# Side-chain substitutions in a minibinder against a TACK group Trm112 family protein

The surface covered by the binder on this Trm112 family protein, from the TACK group of archaea, consisted largely of loops, together with a short helix near the N-terminus. Leucine, isoleucine, proline and methionine side chains gave it a hydrophobic character, interspersed with charged groups.

Target sequence: MKYRLLNILACPICKHFPLELYVIERKRYERDVKVEIPACDLYCGFKGKYVKELKEHECIECLKYEVVTGVLYCPNCGRWYPIIDEIPRMLPDNYRSRSEDLNFLKKYRDELPEKIVQEGRPYNLRSE

The starting design was a helical minibinder of 63 residues: NKIKKIKKLYYKIKKEYPPLFIQLVSMVYIINGKNLSEEEFFEGFLKVAKEIMPPRFEKLLNQ

Computed backbone of the complex, before any changes:
């Protein structure tokens, strides 16, 4: 997943924008990046700030990364969405696997905030 | 013509990489809403694919 996705991504349930990004693992790829700067018009997922708040842009470096493992989090409704194998898994609640979600949280609990691990929706470790 | 190229990409991913396909289609509707014309859907699909596509699949975008 590229950081740039946060510029266009709202919560699929409550439509809140922007989502928060928690990076557990990322990978840097040597590639030639050609991009108009700023690459994002609203929200910089790489810096975690609105583009209008930035004095400097690191869009070329940003586009060399892929988020391998992480979480997209909605601060409005408390839903979380895993990033696994570089792919964000933005499924509706009825397509979520309780066992897979709980296993993900157990595996990465020390790298994620308590608001996700203990209170996140649809599944968390507190309600187990 | 442009849509025809995007349709080739769409069906190739659907057949060869079903888990990736499901996430791409889900993301098109999350970003663009559910009442899309064919053109809007396939343009949205290419845009989403460019943002999500893991590097091991990037060659698919250049076809």
């Amino acid at each position: 997943m590229k950081y740039r996705l946060l510029n266009i991504l709202a919560c699929p349930i409550c439509k809140h924008f922007p989502l928060e990004l928690y990076v557990i693992e990322r990978k840097r790829y040597e590639r030639d990046v050609k991009v108009e700067i700023p690459a994002c018009d609203l929200y910089c997922g790489f810096k975690g700030k609105y583009v209008k708040e930035l004095k400097e842009h690191e869009c070329i470096e940003c586009l060399k990364y892929e988020v391998v493992t992480g979480v997209l989090y909605c601060p409005n409704c408390g839903r979380w969405y895993p990033i696994i194998d570089e792919i964000p898994r933005m499924l509706p609640d009825n397509y979520r696997s309780r066992s897979e979600d709980l296993n993900f949280l157990k595996k990465y609990r020390d790298e994620l905030p308590e608001k996700i691990v203990q209170e996140g929706r649809p599944y968390n470790l507190r309600s187990e | 013509n442009k849509i025809k190229k995007i349709k080739k990409l769409y069906y190739k991913i659907k057949k060869e990489y079903p888990p990736l396909f499901i996430q791409l289609v889900s993301m098109v509707y999350i970003i663009n809403g559910k009442n899309l014309s064919e053109e809007e859907f396939f343009e949205g699909f290419l845009k989403v694919a460019k943002e999500i596509m893991p590097p091991r699949f990037e060659k698919l975008l250049n076809q």

At the outset, the binder's second helix lay against the target loop from Ile87 to Leu91 and reached target Pro12. Its third helix met target Arg4 and Leu5, and its fourth met target Tyr29 and Glu66. Each variant was made from, and compared with, the best design so far, called the template. All structures, and all gains, losses and neutral effects, were estimated by computation rather than measured.

## Glu51→Asp

The first variant shortened binder Glu51, a third-helix residue that formed a salt bridge with target Arg4, to aspartate. The substitution was predicted to weaken binding and was not kept. The variant could not be placed reliably on the target. Aspartate retains the charge with one methylene less, so reach may have mattered in the starting arrangement.

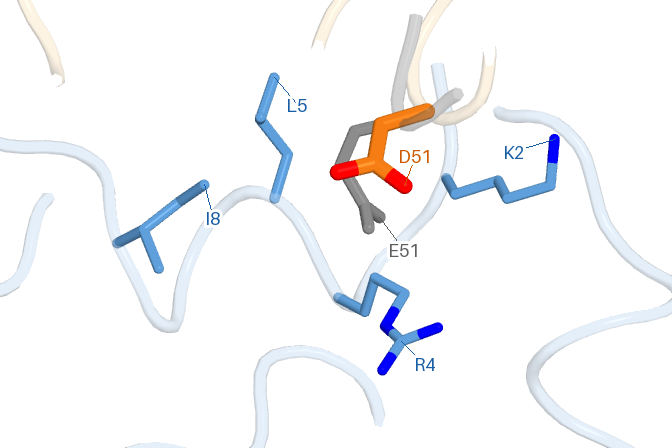
Glu51→Asp, with the old side chain in gray, the new one in orange, and target Lys2, Arg4, Leu5 and Ile8 in blue. Only one of the repeated predictions is pictured each time, with dashes for its possible hydrogen bonds; the discussion ignores those that don't recur across predictions.

## Met27→Gln, Leu36→Phe and Glu51→Phe

Of the binder residues replaced here, Met27 had rested on target Pro88 and Met90, Leu36 had no stable partner, and Glu51 had paired with target Arg4. Computed binding was essentially unchanged, and the template was retained. The binder sat differently, with Gln27 hydrogen-bonded to the backbone of target Met90 and Phe51 against target Pro12, Ile13, Leu91 and Pro92. New hydrophobic contact may have offset the lost salt bridge.

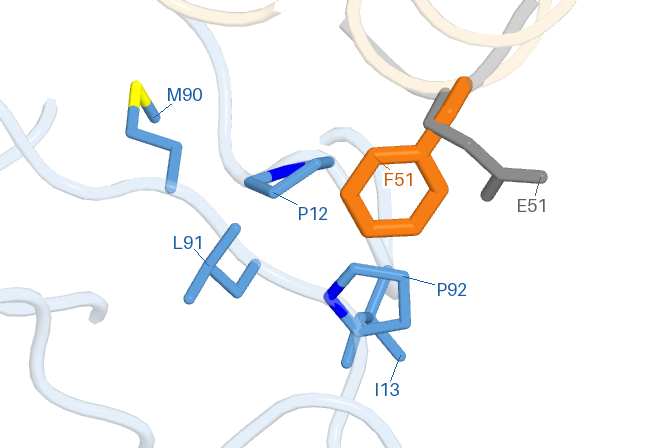
Glu51→Phe near target Pro12, Ile13, Leu91 and Pro92, with the old binder superimposed on the new arrangement.

## Ile30→Val and Glu51→Arg

This variant trimmed binder Ile30, which touched target Pro12, and reversed the charge of binder Glu51, opposite target Arg4. The pair was expected to reduce affinity and was dropped. No dependable arrangement emerged. Repulsion between the arginines was a plausible cause, although it could not be separated from the effect of the smaller valine.

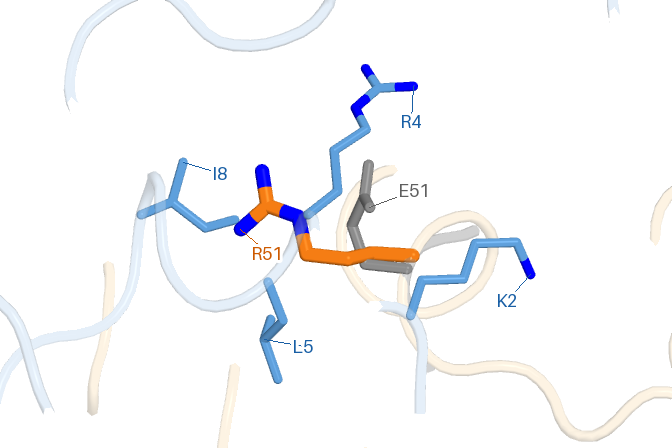
Glu51→Arg near target Lys2, Arg4, Leu5 and Ile8, with the variant superimposed on the earlier arrangement.

## Ile30→Ser

Binder Ile30, the second-helix neighbour of target Pro12, was next changed to serine alone. Computed binding went down, so the template stood. The binder's position became uncertain, suggesting that the starting interface depended on a nonpolar contact that a small hydroxyl side chain could not supply.

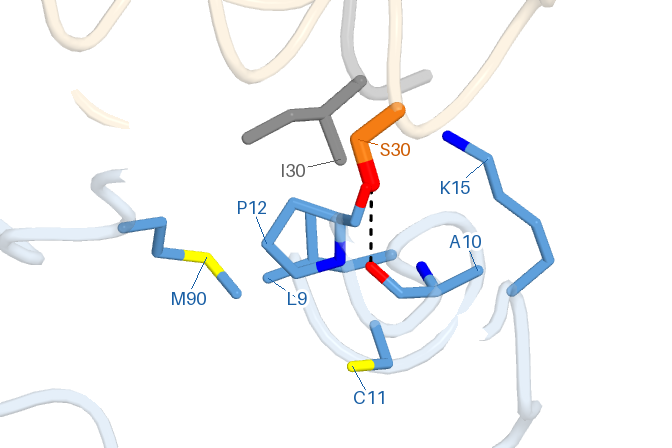
Ile30→Ser beside target Leu9, Ala10, Pro12 and Met90.

## Leu46→Ala

Leu46, in the binder's third helix, had no consistent contact with the target before its truncation to alanine. The change was predicted to destabilize the complex and was discarded. No reliable placement was obtained, and interface contacts did not explain the loss. The leucine may have supported the binder's own fold.

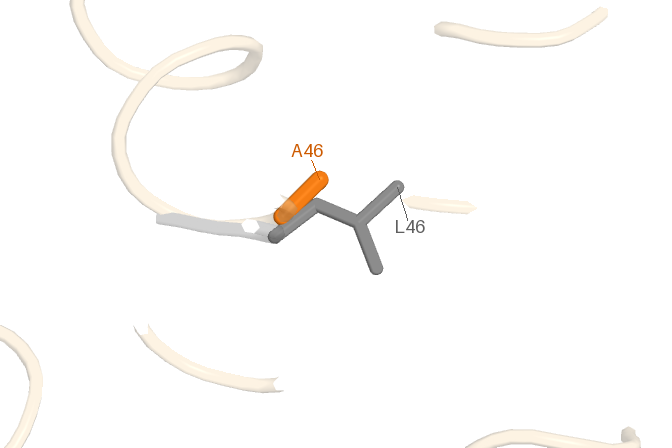
Leu46→Ala, superimposed on the earlier arrangement, with no target residue near enough to be drawn.

## Leu20→Lys, Gln23→Asn and Glu51→Ile

All three substitutions fell at the interface. Binder Leu20 had touched target Ile87, and binder Glu51 had paired with target Arg4. Binder Gln23 had lain along target Ile87, Arg89 and Leu91 while hydrogen-bonding to the Met90 backbone. Together the changes were predicted to diminish binding, and none was carried forward. The complex was poorly defined. A charge beside a hydrophobic residue, a shorter amide and a missing salt bridge could each have contributed.

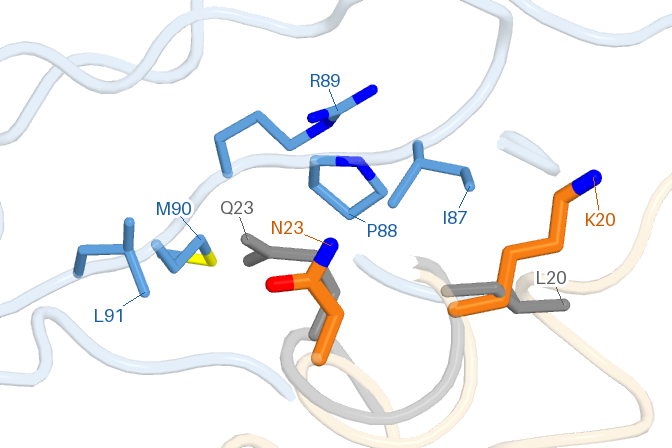
Gln23→Asn and Leu20→Lys beside the target loop from Ile87 to Leu91.

## Ser26→Phe and Asn32→Arg

Binder Ser26, which hydrogen-bonded to the backbone of target Met90, became phenylalanine, while binder Asn32, a loop residue without a regular partner, became arginine. This variant was expected to enhance affinity and became the template. Phe26 settled against target Leu91, Pro92 and Tyr95, whereas Arg32 made no lasting contact, and binder Glu58 lost its salt bridge to target Arg31. Burial of the aromatic ring offered a likely explanation, but neither substitution was tested alone.

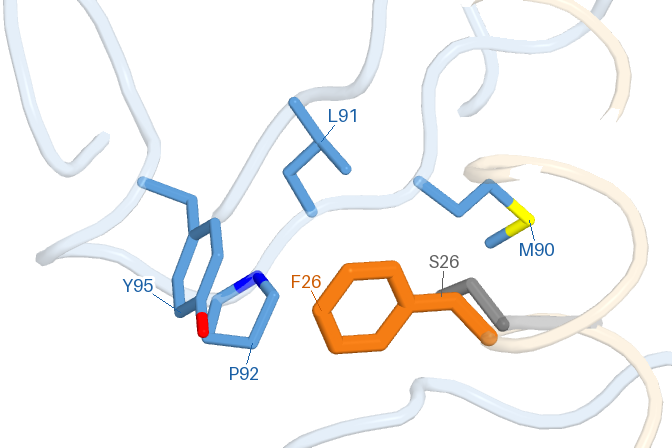
Ser26→Phe with target Met90, Leu91, Pro92 and Tyr95.

## Gln23→Tyr

Tyrosine replaced binder Gln23, which still contacted target Ile87, Arg89 and Leu91 and the backbone of Met90. Computed binding went up by a large margin, and the substitution was carried forward.

The binder shifted, bringing Tyr23 against target Leu5, Ile87 and Pro88. Binder Pro19, Met27 and Arg56 gained contacts with target Arg89, Leu5 and Asp85, respectively, while binder Phe26 left target Leu91, Pro92 and Tyr95. A broad, rigid ring probably suited this hydrophobic surface better than a flexible amide, enough to outweigh the lost hydrogen bond.

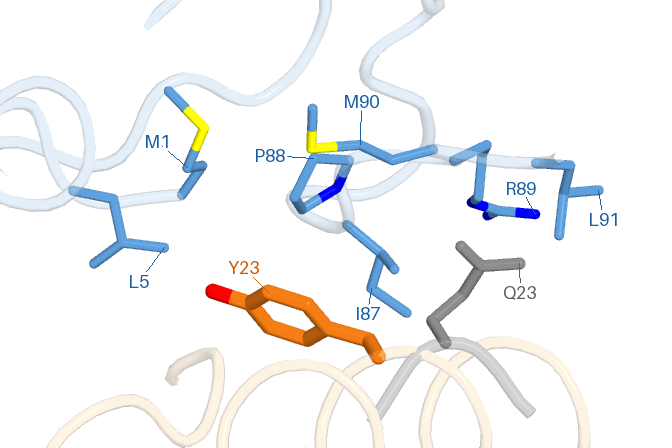
Gln23→Tyr with target Met1, Leu5 and the loop from Ile87 to Leu91.

## Met27→Ala, Ile30→Ser and Glu51→Asp

Three binder side chains were made smaller. In the shifted template, Met27 lay against target Leu5, Ile8 and Leu9, whereas Ile30 only grazed target Ile8 and Glu51 only grazed target Lys2. The combination was predicted to strengthen binding and was adopted as the template.

Ala27 had no persistent contact, and Ser30 and Asp51 touched the target only lightly. Elsewhere, binder Ile22 gained target Leu91 and binder Phe26 gained target Leu9 and Pro12, although binder Leu20 lost target Ile87. Removing bulk may have let the second helix seat differently. Ile30→Ser and Glu51→Asp had each been unfavourable in the starting design, so their effects appeared to depend on context: the contacts they had earlier put at risk were already gone.

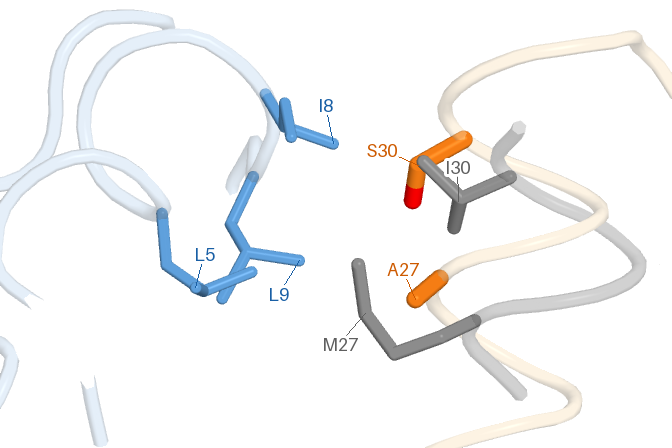
Met27→Ala and Ile30→Ser with target Leu5, Ile8 and Leu9.

## Ile22→Leu

Binder Ile22, now resting on target Leu91, was exchanged for its isomer leucine. Expected affinity stayed about level, and the template kept isoleucine. Leu22 merely brushed the same target residue, which suggested that close contact there contributed little.

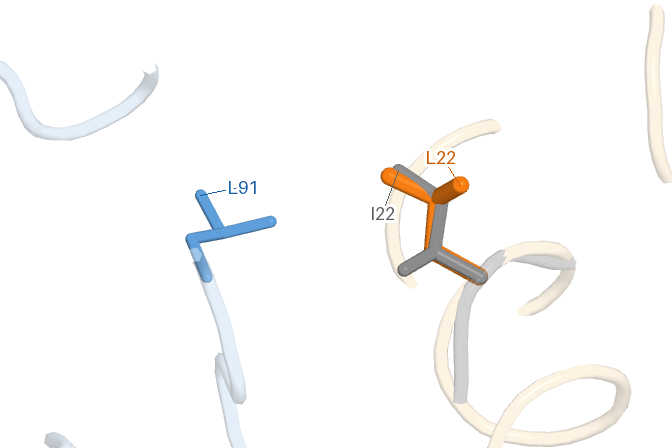
Ile22→Leu beside target Leu91.

## Pro19→Lys

Pro19, early in the binder's second helix, touched target Ile87 and Arg89 before it was changed to lysine. The substitution was predicted to boost binding, and this variant became the template.

Lys19 itself found no stable partner, but the binder moved again. Its Leu20 regained target Ile87, and its Tyr23 left target Leu5 and Pro88 to lie against and hydrogen-bond with target Arg89. Binder Ile22 lost target Leu91. The benefit was probably indirect, with removal of the constrained proline allowing neighbouring residues to fit the target loop better.

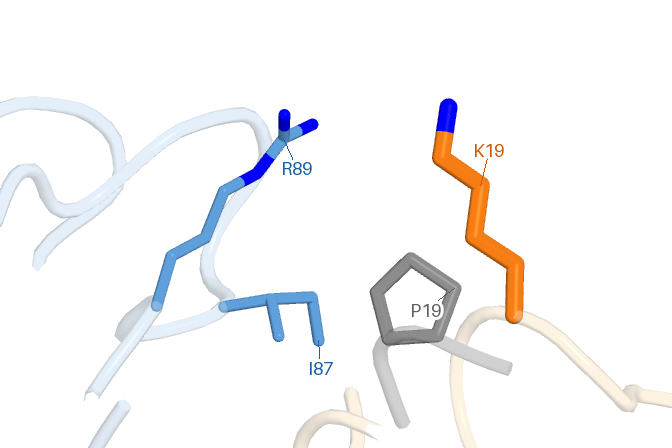
Pro19→Lys near target Ile87 and Arg89.

## Lys47→Arg

Arginine was substituted for binder Lys47, which leaned on target Ile8 from the third helix. No appreciable change in binding was predicted, and lysine was retained. Arg47 made the same contact, presumably because both side chains offer an aliphatic stem to the isoleucine.

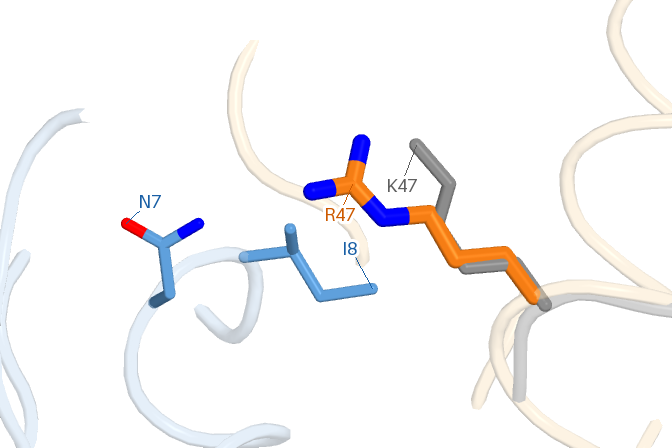
Lys47→Arg with target Asn7 and Ile8.

## Leu20→Tyr, Ser30→Ile and Pro54→Asn

Before these substitutions, binder Leu20 touched target Ile87, and binder Pro54 touched target Glu86 and Ile87. Binder Ser30 had by now come against target Pro12 and formed a main-chain hydrogen bond with target Ala10. The variant was predicted to destabilize the complex severely and was rejected.

The binder was displaced. Its Tyr20 still reached target Ile87, but Ile30 scarcely met target Ala10 and Asn54 was disengaged. Binder Val48 lost target Leu5, and binder Lys50 and Asp51 lost their backbone hydrogen bonds to target Lys2. Isoleucine, although the original residue at position 30, may have been too bulky for the close backbone approach that had since developed. The other substitutions could also have been responsible.

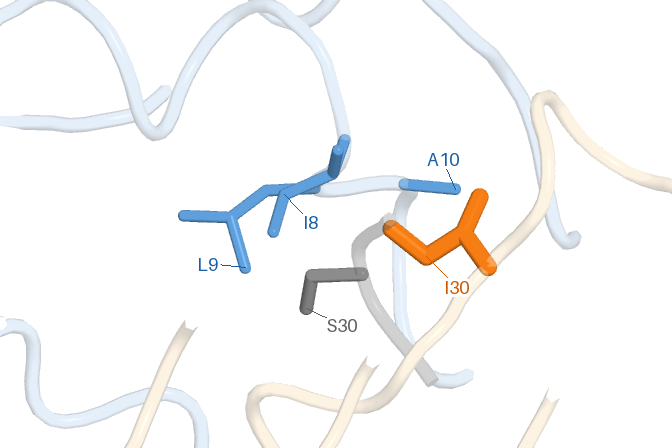
Ser30→Ile near target Ile8, Leu9 and Ala10, with the old binder superimposed on the new arrangement.

## Pro54→Gly

Binder Pro54, in the loop beside target Glu86 and Ile87, was replaced with glycine. Computed binding remained much the same, leaving the template in place. Gly54 made no sustained contact. Binder Val48 lost target Leu5, and the hydrogen bonding to target Lys2 was rearranged. The proline ring therefore seemed dispensable, and its removal alone was unlikely to explain the preceding result.

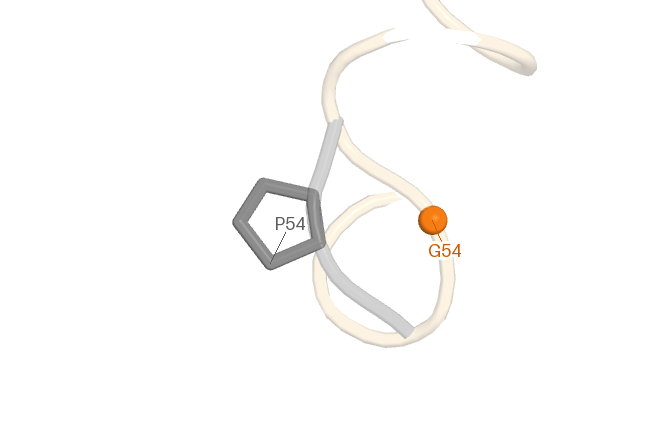
Pro54→Gly, with the old binder superimposed on the new arrangement and no target residue near enough to be drawn.

## Leu9→Phe

In the binder's first helix, Leu9 had no regular contact with the target and was enlarged to phenylalanine. The predicted effect on affinity was neutral, and the change was not adopted. Phe9 likewise stayed out of the interface, where extra hydrophobic area presumably had little to offer.

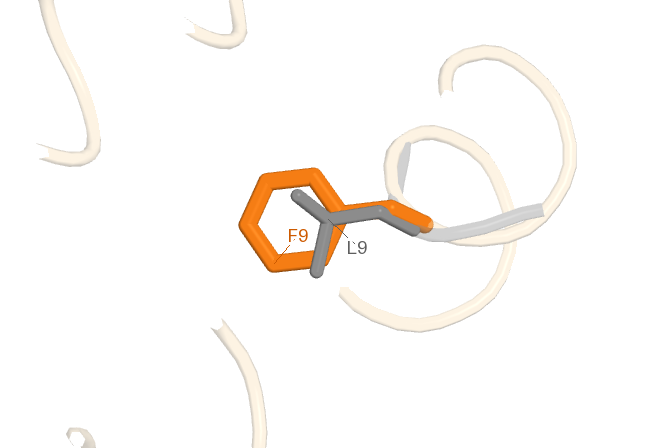
Binder Leu9→Phe, with no target residue within drawing range.

## Lys47→Arg and Ile52→Val

Two conservative substitutions were combined in the binder's third helix, where Lys47 touched target Ile8 and Ile52 nestled among target Leu5, Ile87 and Pro88. The complex was predicted to be about as stable as before, so the template was unchanged. Both new residues preserved those contacts. Binder Arg56 gained a salt bridge with target Glu86, while binder Val48 lost target Leu5. A smaller branched side chain appeared sufficient at position 52.

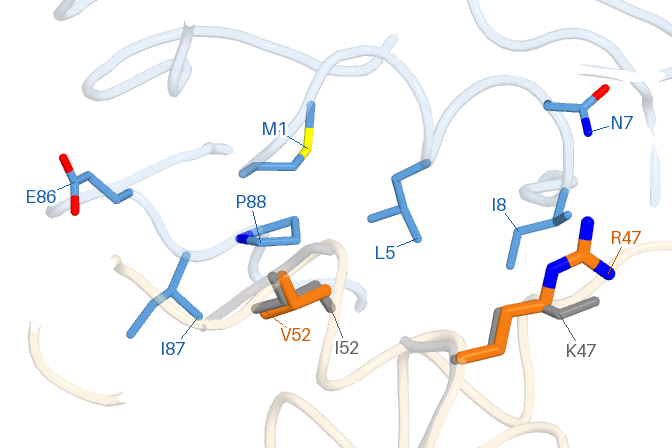
Ile52→Val and Lys47→Arg with target Leu5, Ile8, Ile87 and Pro88.

## Glu16→Leu, Glu43→Lys and Pro54→Gly

This variant replaced binder Glu16 and Glu43, neither of which engaged the target, along with binder Pro54, the neighbour of target Glu86 and Ile87. It was expected neither to enhance nor to reduce affinity appreciably, and was not kept. None of the new residues held a contact, and binder Val48, Lys50 and Pro55 lost target Leu5, Lys2 and Tyr29, respectively. Those interactions may have been minor, although compensation among the substitutions could not be excluded.

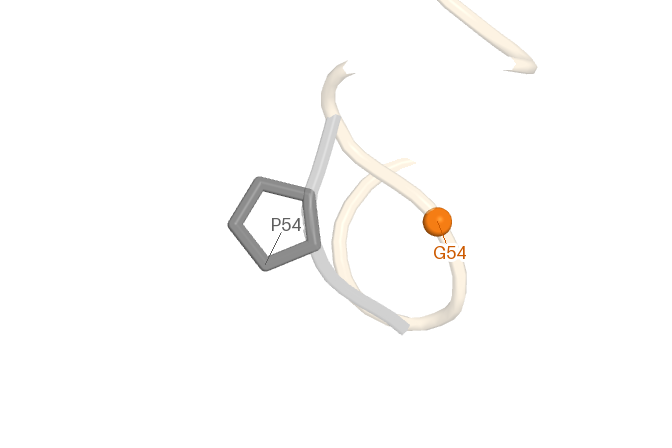
Pro54→Gly in the triple variant, with the old binder superimposed on the new arrangement and no target residue close enough to show.

## The final design and the preferences of the target

The best design overall was the template produced by Pro19→Lys, which also carried Gln23→Tyr, Ser26→Phe, Met27→Ala, Ile30→Ser, Asn32→Arg and Glu51→Asp. It was predicted to bind far more strongly than the starting design, and its interface was modelled with confidence.

Final sequence: NKIKKIKKLYYKIKKEYPKLFIYLVFAVYSIRGKNLSEEEFFEGFLKVAKDIMPPRFEKLLNQ

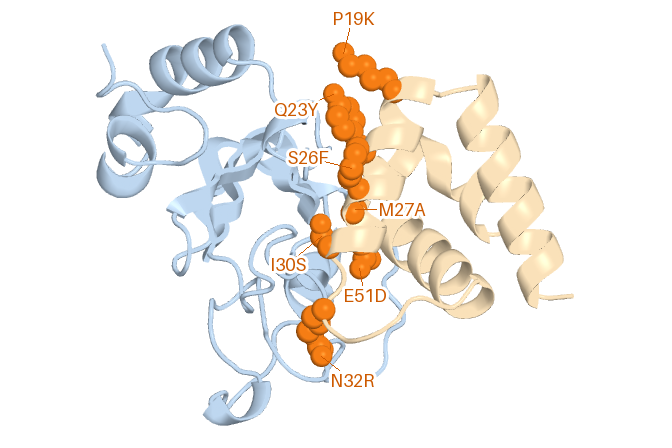
The whole final complex, with the target in pale blue, the binder in pale orange and the side chains that differ from the start as orange spheres.

The predictions favoured a second helix that presented hydrophobic and aromatic side chains to the target's exposed loop. The clearest case was tyrosine at binder position 23, which finally lay against target Ile87, Arg89 and Leu91 and hydrogen-bonded to Arg89. It was flanked by binder Leu20 on target Ile87 and binder Phe26, back on target Leu91, Pro92 and Tyr95. With these aromatics present, lysine was preferred to proline at binder position 19, and small residues at 27 and 30 were favoured as part of a combined change. Binder Arg32 ultimately formed a salt bridge with target Asp41, hydrogen-bonded to the target backbone at Asn7 and Ile8, and touched target Phe17 and Leu42, although its own contribution was never isolated.

On the third helix, the favoured arrangement had an acidic residue at binder position 51 facing target Arg4, isoleucine or valine at 52 among target Leu5, Ile87 and Pro88, and lysine or arginine at 47 over target Ile8. Binder positions 9, 22 and 54 tolerated the single substitutions tried. The predictions argued against truncating binder Leu46 and, less directly, against a positive charge at 20 or 51 or renewed bulk at 30 once the backbones had drawn together. The preferred size at positions 30 and 51 appeared to depend on how the rest of the binder was seated.